Mutations in an antibody Fv against a Pannonibacter DUF2249 protein

The target was a DUF2249 domain-containing protein from Pannonibacter: MTVPQFETIPAIDVCGLPCVIRRALVCETFDALQPGGFFDLVNDRDPSPLKAQFAQRSVAGFTWDILESGPQIWRVRIGRP

The starting Fv had these heavy (HC) and light (LC) chains, each numbered sequentially: VH: QVQLQESGPGLVKPSETLSLTCTVSGFSLRGQFLHWVRQAPGKGLEWLGVIISNIYTEYNTPFTSRLTISVDTSKNQFSLKLSSVTAADTAVYYCARLDSVNPDHWGQGTLVTVSS VL: EIVLTQSPDFQSVTPKEKVTITCRASQSVRTRLHWYQQKPDQSPKLLIKHATTLESGIPSRFSGSGSGTDFTLTINSLEAEDAATYYCQQSKTSLYTFGQGTKLEIK

Backbone model:
């Protein structure tokens, strides 16, 4: 009998980290995803600049679903098609 | 299952370097927040530092000149080196994967005694 | 550095009573404050994250409240197995800090 799989929503909390480290973590977490996979980014400021920087590196594309939009916390679900 | 296990000598002489290794299983070290925390006998928890995916380290201020945390991804291990130890460094040392959005995972802890 | 100060340092308690432990931060940590339980010879165990969120598997008699600089851990009806030391911890910055601890003992 296969165990029912409720996907754990993996998340990374980058609040308080330097901007270059946030970008590196997002890229590294995305690169570890399987096709169809996703994770949540928790950020303490508007992640629009981070989205733009991330988009520059991806030819295959990505999804970016805003789950919470400030003013204290931004949460975005980032997926690999 | 996620597991973390500390290993290293239980006795270290004053002025030498305390060296511990945390072996992890059940997850990749990539993108992870990997911490060392210690607890002197009868005392509270003292955060030592974090390494994030071999990209970024941050150390508790009193330890910045003596502490090095590093990762060996090929062995699924991360390590602590604390130089120039004194009796004040006698403690139980824990490795842990901590972040504020995922479940905590802690090692069992290992006692290191600094004594002649 | 964000200093966390707990109160009380020690409390002798009776089963079934309500117990309250406080944590004050030297500056706002918003809701990035977490509570741990530690029993003798064991690793710390996360009880509550983000001030109020009960960790999976933790009994509902535990609750947390507060934001900013003032936080409270409450044990609504103390059980004998709750005798332990309790720590608050902040993750507002990547430089984590712990409170000094509050030891609860059974009378």
């Amino acid at each position: 009998m296969t165990v029912p799989q409720f996907e754990t929503i993996p998340a990374i909390d980058v609040c308080g980290l330097p901007c270059v480290i946030r970008r590196a973590l997002v890229c590294e977490t995305f690169d570890a995803l399987q096709p169809g996979g996703f994770f949540d980014l928790v950020n303490d400021r508007d992640p629009s600049p981070l989205k733009a920087q991330f988009a520059q590196r991806s030819v295959a594309g990505f999804t970016w679903d805003i789950l919470e939009s400030g003013p204290q916390i931004w949460r975005v679900r980032i997926g690999r098609p | 299952q996620v597991q973390l296990q500390e290993s290293g000598p239980g006795l270290v002489k004053p002025s030498e370097t305390l060296s511990l290794t945390c072996t992890v299983s059940g997850f990749s070290l990539r993108g992870q927040f990997l911490h060392w925390v210690r607890q002197a006998p009868g005392k509270g928890l003292e955060w030592l530092g974090v390494i994030i995916s071999n990209i970024y380290t941050e150390y508790n201020t009193p330890f910045t000149s003596r502490l090095t945390i590093s990762v060996d991804t090929s062995k699924n291990q991360f390590s602590l080196k604390l130089s120039s130890v004194t009796a004040a460094d006698t403690a139980v040392y824990y490795c842990a994967r901590l972040d504020s959005v995922n479940p905590d995972h802690w090692g069992q802890g290992t006692l290191v005694t600094v004594s002649s | 550095e964000i200093v966390l100060t707990q109160s009380p340092d020690f409390q002798s308690v009776t089963p079934k009573e309500k117990v309250t432990i406080t944590c004050r931060a030297s500056q706002s940590v918003r809701t990035r404050l977490h509570w741990y339980q530690q029993k003798p010879d064991q690793s710390p165990k996360l009880l509550i994250k983000h001030a109020t969120t009960l960790e999976s598997g933790i009994p509902s008699r535990f609750s947390g409240s507060g934001s900013g600089t003032d936080f409270t851990l409450t044990i609504n009806s103390l059980e004998a197995e709750d005798a332990a030391t309790y720590y608050c911890q902040q993750s507002k910055t990547s430089l984590y800090t712990f409170g000094q601890g509050t030891k609860l003992e059974i009378k």

All structures and changes in binding described here were computed, and none was measured.

The first trial made HC Y56I in CDR-H2, where the tyrosine lay against target L17, P18 and I21. Computed binding went down, and the starting design remained the template, the best design so far and the basis for the next trial. Isoleucine reached only I21, and HC I52 also lost touch with target L17. The broad ring probably covered this nonpolar patch better than a short, branched side chain could.

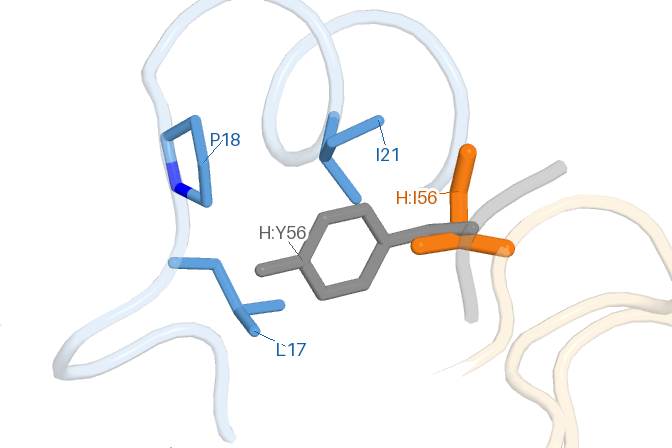
HC Y56I is shown with the old side chain in gray, the new one in orange and target L17, P18 and I21 in blue. Each close-up shows one of several predicted models, with close polar atoms joined by dashes; the text goes by what most predictions agree on, which may be fewer bonds.

Trial 2 tested HC Q32H in CDR-H1, replacing a glutamine that had no lasting contact with the target. Computed binding stayed about the same, so the mutation was set aside. Histidine found no stable partner either, which likely explained the indifference.

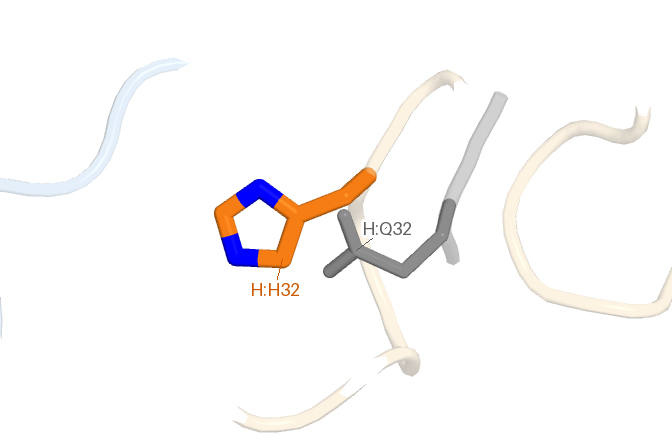
HC Q32H is shown with no target residue near enough to be drawn.

In trial 3, LC R30Y replaced a CDR-L1 arginine that only grazed target D44 and Q72. There was little change in computed binding, and the template stood. The tyrosine settled against Q72, but resting a ring on this polar loop residue apparently offered no net advantage.

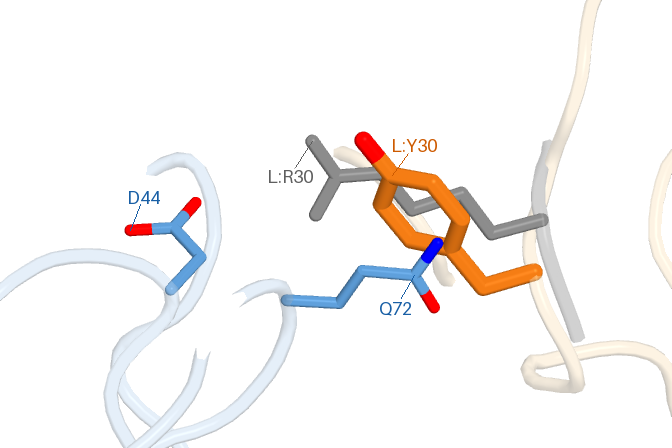
LC R30Y is shown beside target D44 and Q72.

Trial 4 introduced HC F33N in CDR-H1, where phenylalanine had packed against target L17 and L25. Computed binding went up, and the mutant became the template. Asparagine lay against target D13 and hydrogen-bonded to its backbone, and the Fv shifted. HC G31 formed a backbone-to-backbone hydrogen bond with target A11, while HC F27 and R30 reached target T8 and A32, respectively. In exchange, HC I52 left target L17, HC Y56 left target P18, and HC S53 lost its hydrogen bond to target E28. The smaller, polar side chain seemed to let CDR-H1 settle along the target strand from A11 to D13, whose backbone offered hydrogen bonds that a phenyl ring could not use.

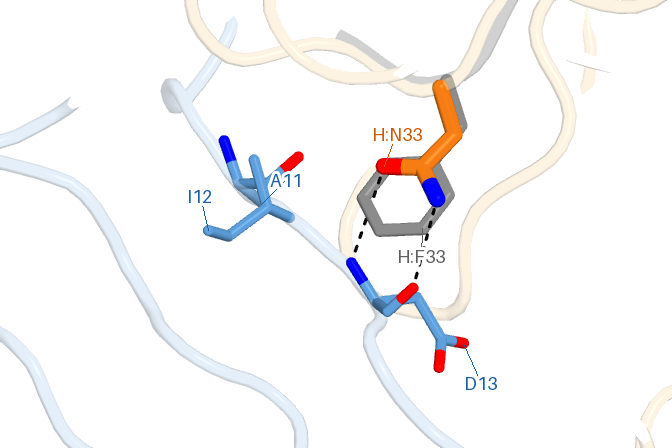
HC F33N is shown near target A11, I12 and D13, with the old binder laid onto the new pose.

Trial 5 combined HC Y56L with HC S100A in CDR-H3. The tyrosine now covered target L17, I21 and L25, and the serine hydrogen-bonded to target D13. The pair sent computed binding down, and neither mutation was kept. Leucine touched only I21, alanine bonded to D13 through its backbone, and a shift in pose broke the bond between HC G31 and target A11. Reduced coverage of the nonpolar patch echoed the first trial, although removal of the serine hydroxyl could also have contributed.

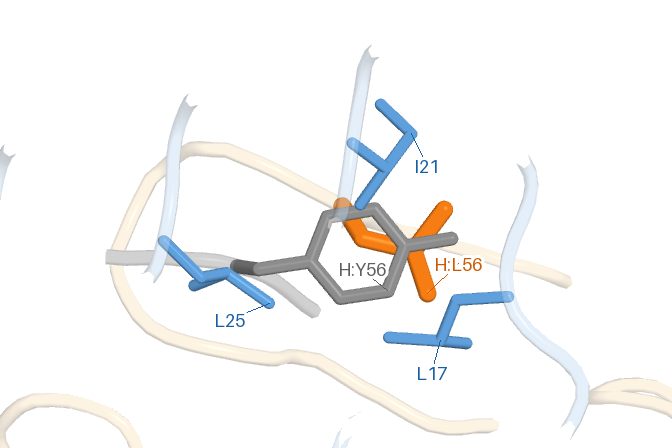
HC Y56L is shown with target L17, I21 and L25.

LC T31N, in trial 6, changed a CDR-L1 threonine that brushed target Q72. Computed binding held roughly level, leaving the template as it was. Asparagine made fuller contact with Q72, but as in trial 3, this seemed to be worth little by itself.

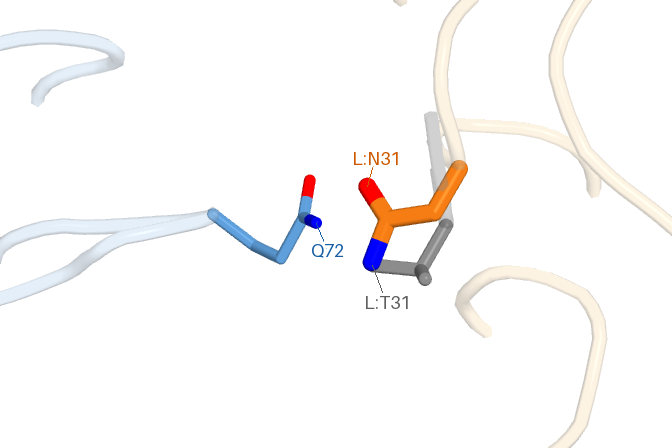
LC T31N is shown next to target Q72.

Trial 7 made HC I52V in CDR-H2, shortening a side chain that touched target I12 and L25. Computed binding hardly moved, and isoleucine was retained. Valine held L25 but not I12, and the pose shifted. HC F27 left target T8 and HC G31 lost its bond to target A11, while HC Q32 gained a bond to the A11 backbone. HC S53 switched its hydrogen bond from target T29 to E28, and HC I55 reached target I21. The new contacts plausibly offset the lost ones.

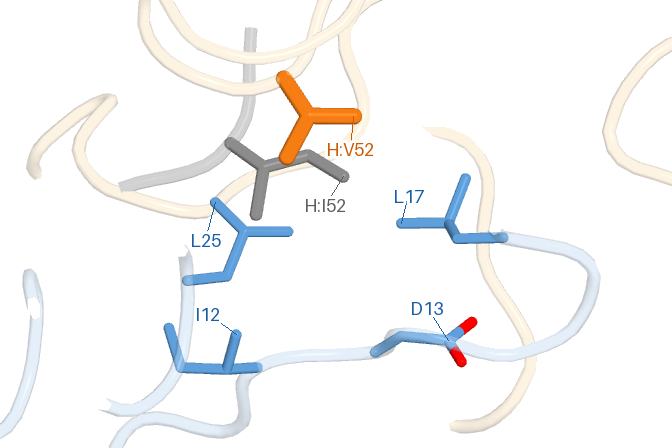
HC I52V is shown among target I12, D13, L17 and L25.

In trial 8, LC R30K exchanged one positive side chain for another where the arginine now rested on target Q72. The result was essentially unchanged computed binding, and the template kept its arginine. Lysine only skimmed Q72, again suggesting that little depended on close packing there.

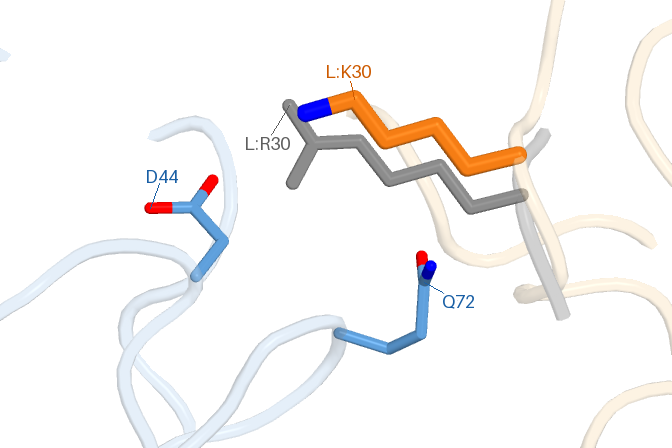
LC R30K is shown with target D44 and Q72.

Trial 9 placed HC V101W in CDR-H3, where valine sat against target I9, A11 and R75. Computed binding fell, and the mutation was discarded. Tryptophan kept A11 but traded I9 and R75 for target D13 and V42, and HC S100 lost its hydrogen bond to D13. The indole was probably too large for the site that valine occupied, and lay instead where it disturbed its neighbor.

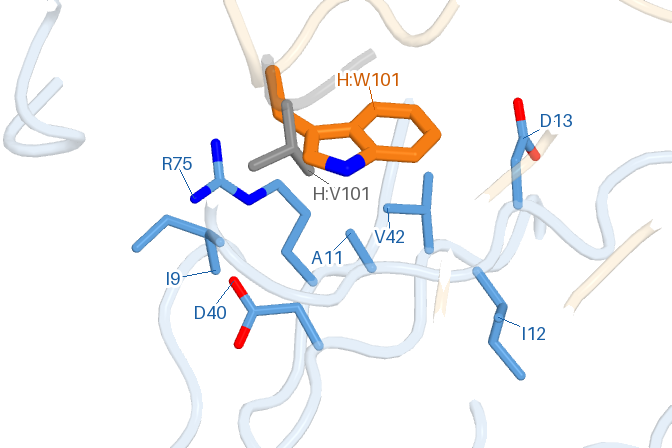
HC V101W is shown with target I9, A11, I12, D13, D40, V42 and R75.

Trial 10 tested HC I52L, an isomeric replacement of the residue touching target I12 and L25. Computed binding went down, so the template was unchanged. Like valine, leucine kept only L25, and the shifted pose lost the same contacts from HC F27, G31 and S53. This time the replacement hydrogen bonds did not appear, although HC V101 reached target V42. Branching at the beta carbon, shared by isoleucine and valine, may have suited this position better than the shape of leucine.

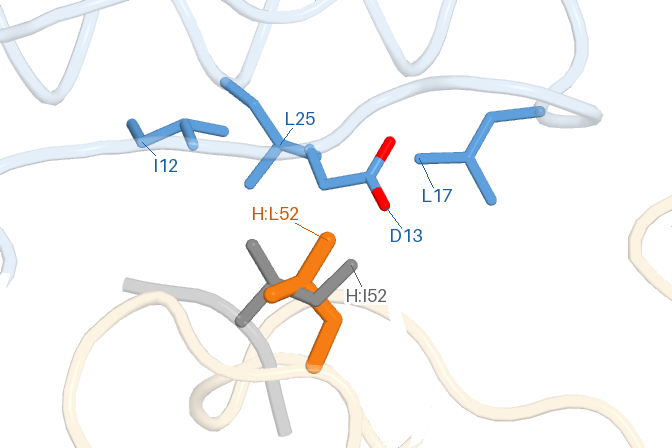
HC I52L is shown among target I12, D13, L17 and L25.

HC Q32K followed in trial 11, at a glutamine that now lay loosely along target T8 through I12. It lowered computed binding and was dropped. Lysine made only glancing contact with P10, A11 and I12. The Fv moved, losing the contacts of HC F27, G31 and I52 with target T8, A11 and I12, while CDR-H2 gained others at target L17, I21 and E28. A long, charged side chain was perhaps ill suited to a largely nonpolar stretch with no acidic partner.

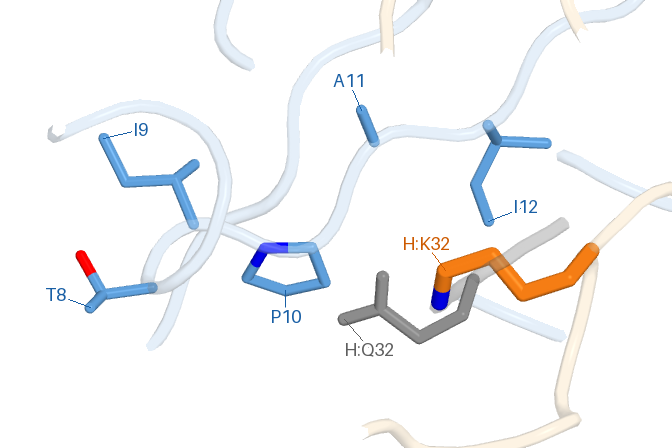
HC Q32K is shown along target T8, I9, P10, A11 and I12.

Trial 12 paired HC S100T with LC T31N. The HC serine had hydrogen-bonded to target D13, and the LC threonine had lightly touched target Q72. Computed binding rose, and both mutations entered the template. HC T100 packed against target V42 in place of the bond to D13, while LC N31 leaned on Q72. Because LC T31N alone had made little difference to the same template, the gain probably came from HC S100T or from the combination. The extra methyl group of threonine would suit the nonpolar V42.

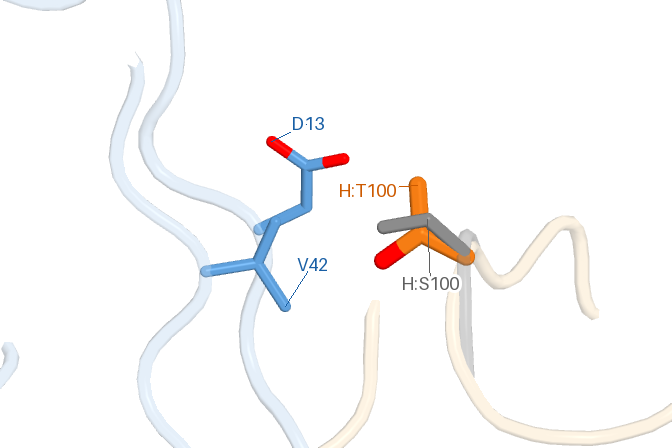
HC S100T is shown with target D13 and V42.

Trial 13 made HC Q32H on this new template, whose glutamine still only skirted target T8 through I12. Computed binding went up, and histidine was carried forward. Its ring lay against target P10, and elsewhere LC H50 gained contact with target I73. Flat aromatic rings often pack well on proline. The same mutation had made no appreciable difference in trial 2, probably because this position came within reach of P10 only after the shift that accompanied HC F33N.

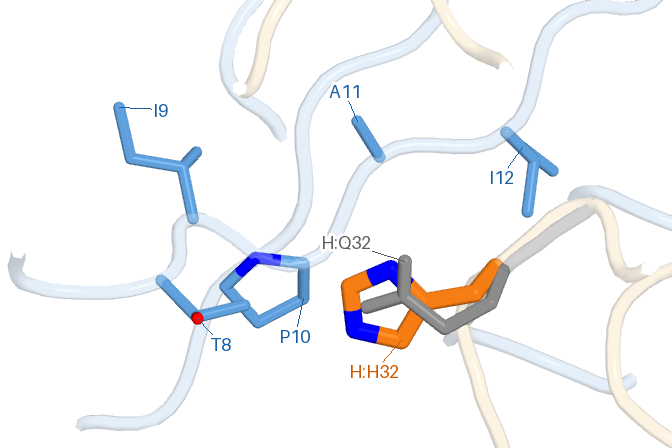
HC Q32H is shown along target T8, I9, P10, A11 and I12.

Trial 14 joined HC I55R in CDR-H2 with LC S94F in CDR-L3. The isoleucine had rested on target L25 and E28, and the serine on target L17. Computed binding went down sharply, and both mutations were rejected. Arginine formed a salt bridge with E28 but gave up L25, while phenylalanine covered target G16 and L17. The pose shifted, removing the contacts of HC F27, R30 and G31 with target T8, A32 and A11 and bringing HC D99 near the likewise negative target D13. The local gains were apparently outweighed by this rearrangement, which could not be assigned to either mutation alone.

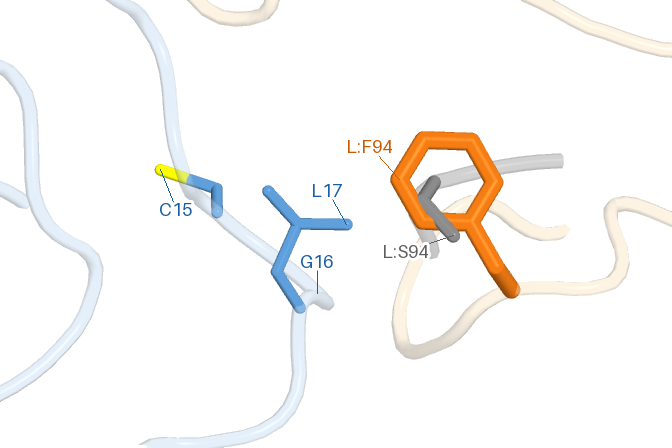
LC S94F is shown beside target C15, G16 and L17.

In trial 15, HC D99N removed the charge from a CDR-H3 residue in marginal contact with target A11, D13 and V42. Computed binding remained much the same, and the template kept aspartate. Asparagine had no persistent target contact, while HC N102 stopped packing against target I9 and LC H50 left target I73. The contacts did not explain why these losses cost so little.

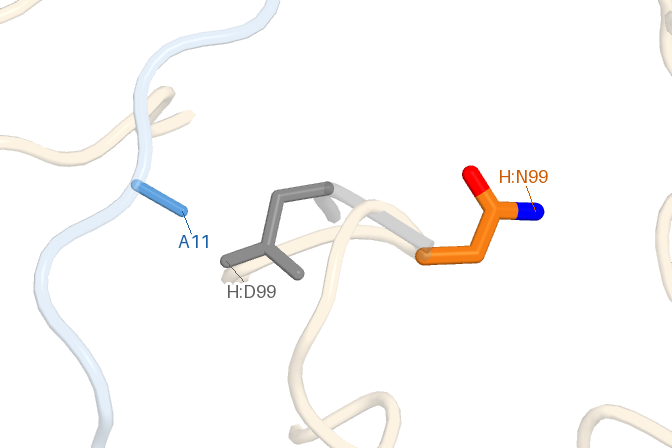
HC D99N is shown near target A11.

The best design overall was the template from trial 13, carrying HC Q32H, F33N and S100T together with LC T31N. Its computed binding was far above that of the starting design, and its interface was predicted with confidence. Its sequence was: VH: QVQLQESGPGLVKPSETLSLTCTVSGFSLRGHNLHWVRQAPGKGLEWLGVIISNIYTEYNTPFTSRLTISVDTSKNQFSLKLSSVTAADTAVYYCARLDTVNPDHWGQGTLVTVSS VL: EIVLTQSPDFQSVTPKEKVTITCRASQSVRNRLHWYQQKPDQSPKLLIKHATTLESGIPSRFSGSGSGTDFTLTINSLEAEDAATYYCQQSKTSLYTFGQGTKLEIK

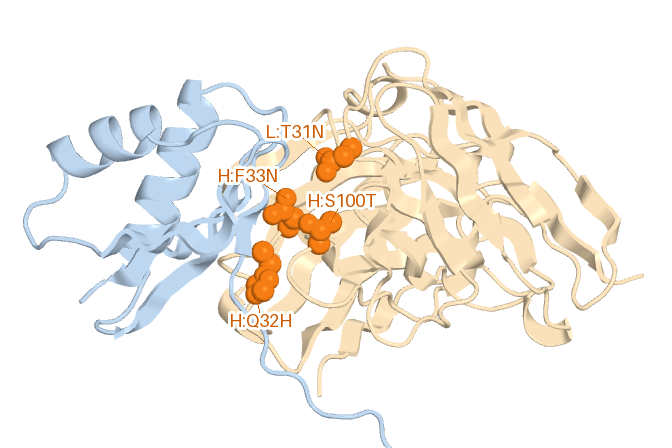
The whole final complex is shown with the target in pale blue, the binder in pale orange and the side chains that differ from the start as orange spheres.

The predictions favored a binder that followed the target from T8 to D13 and hydrogen-bonded to its backbone, as HC G31, N33 and N102 did. That arrangement was best served by a small polar amide at HC 33 and, once the loop lay close, a histidine ring at HC 32 against target P10. Compact side chains suited CDR-H3, with threonine at HC 100 beside target V42 and valine at HC 101 against target I9, A11 and R75. The nonpolar surface of target I12, L17, I21 and L25 favored a beta-branched residue at HC 52 and a broad aromatic ring at HC 56, with HC I55 alongside. LC R32 formed a salt bridge with target D13 in both the starting and final designs, although no mutation tested its worth, and LC 30 and 31 tolerated the changes tried near target Q72.

The predictions argued against aliphatic replacements at HC 56, leucine at HC 52, lysine at HC 32, tryptophan at HC 101, and the pairing of HC I55R with LC S94F. A new salt bridge or a larger side chain was no assurance of higher computed binding when it displaced contacts elsewhere in the interface.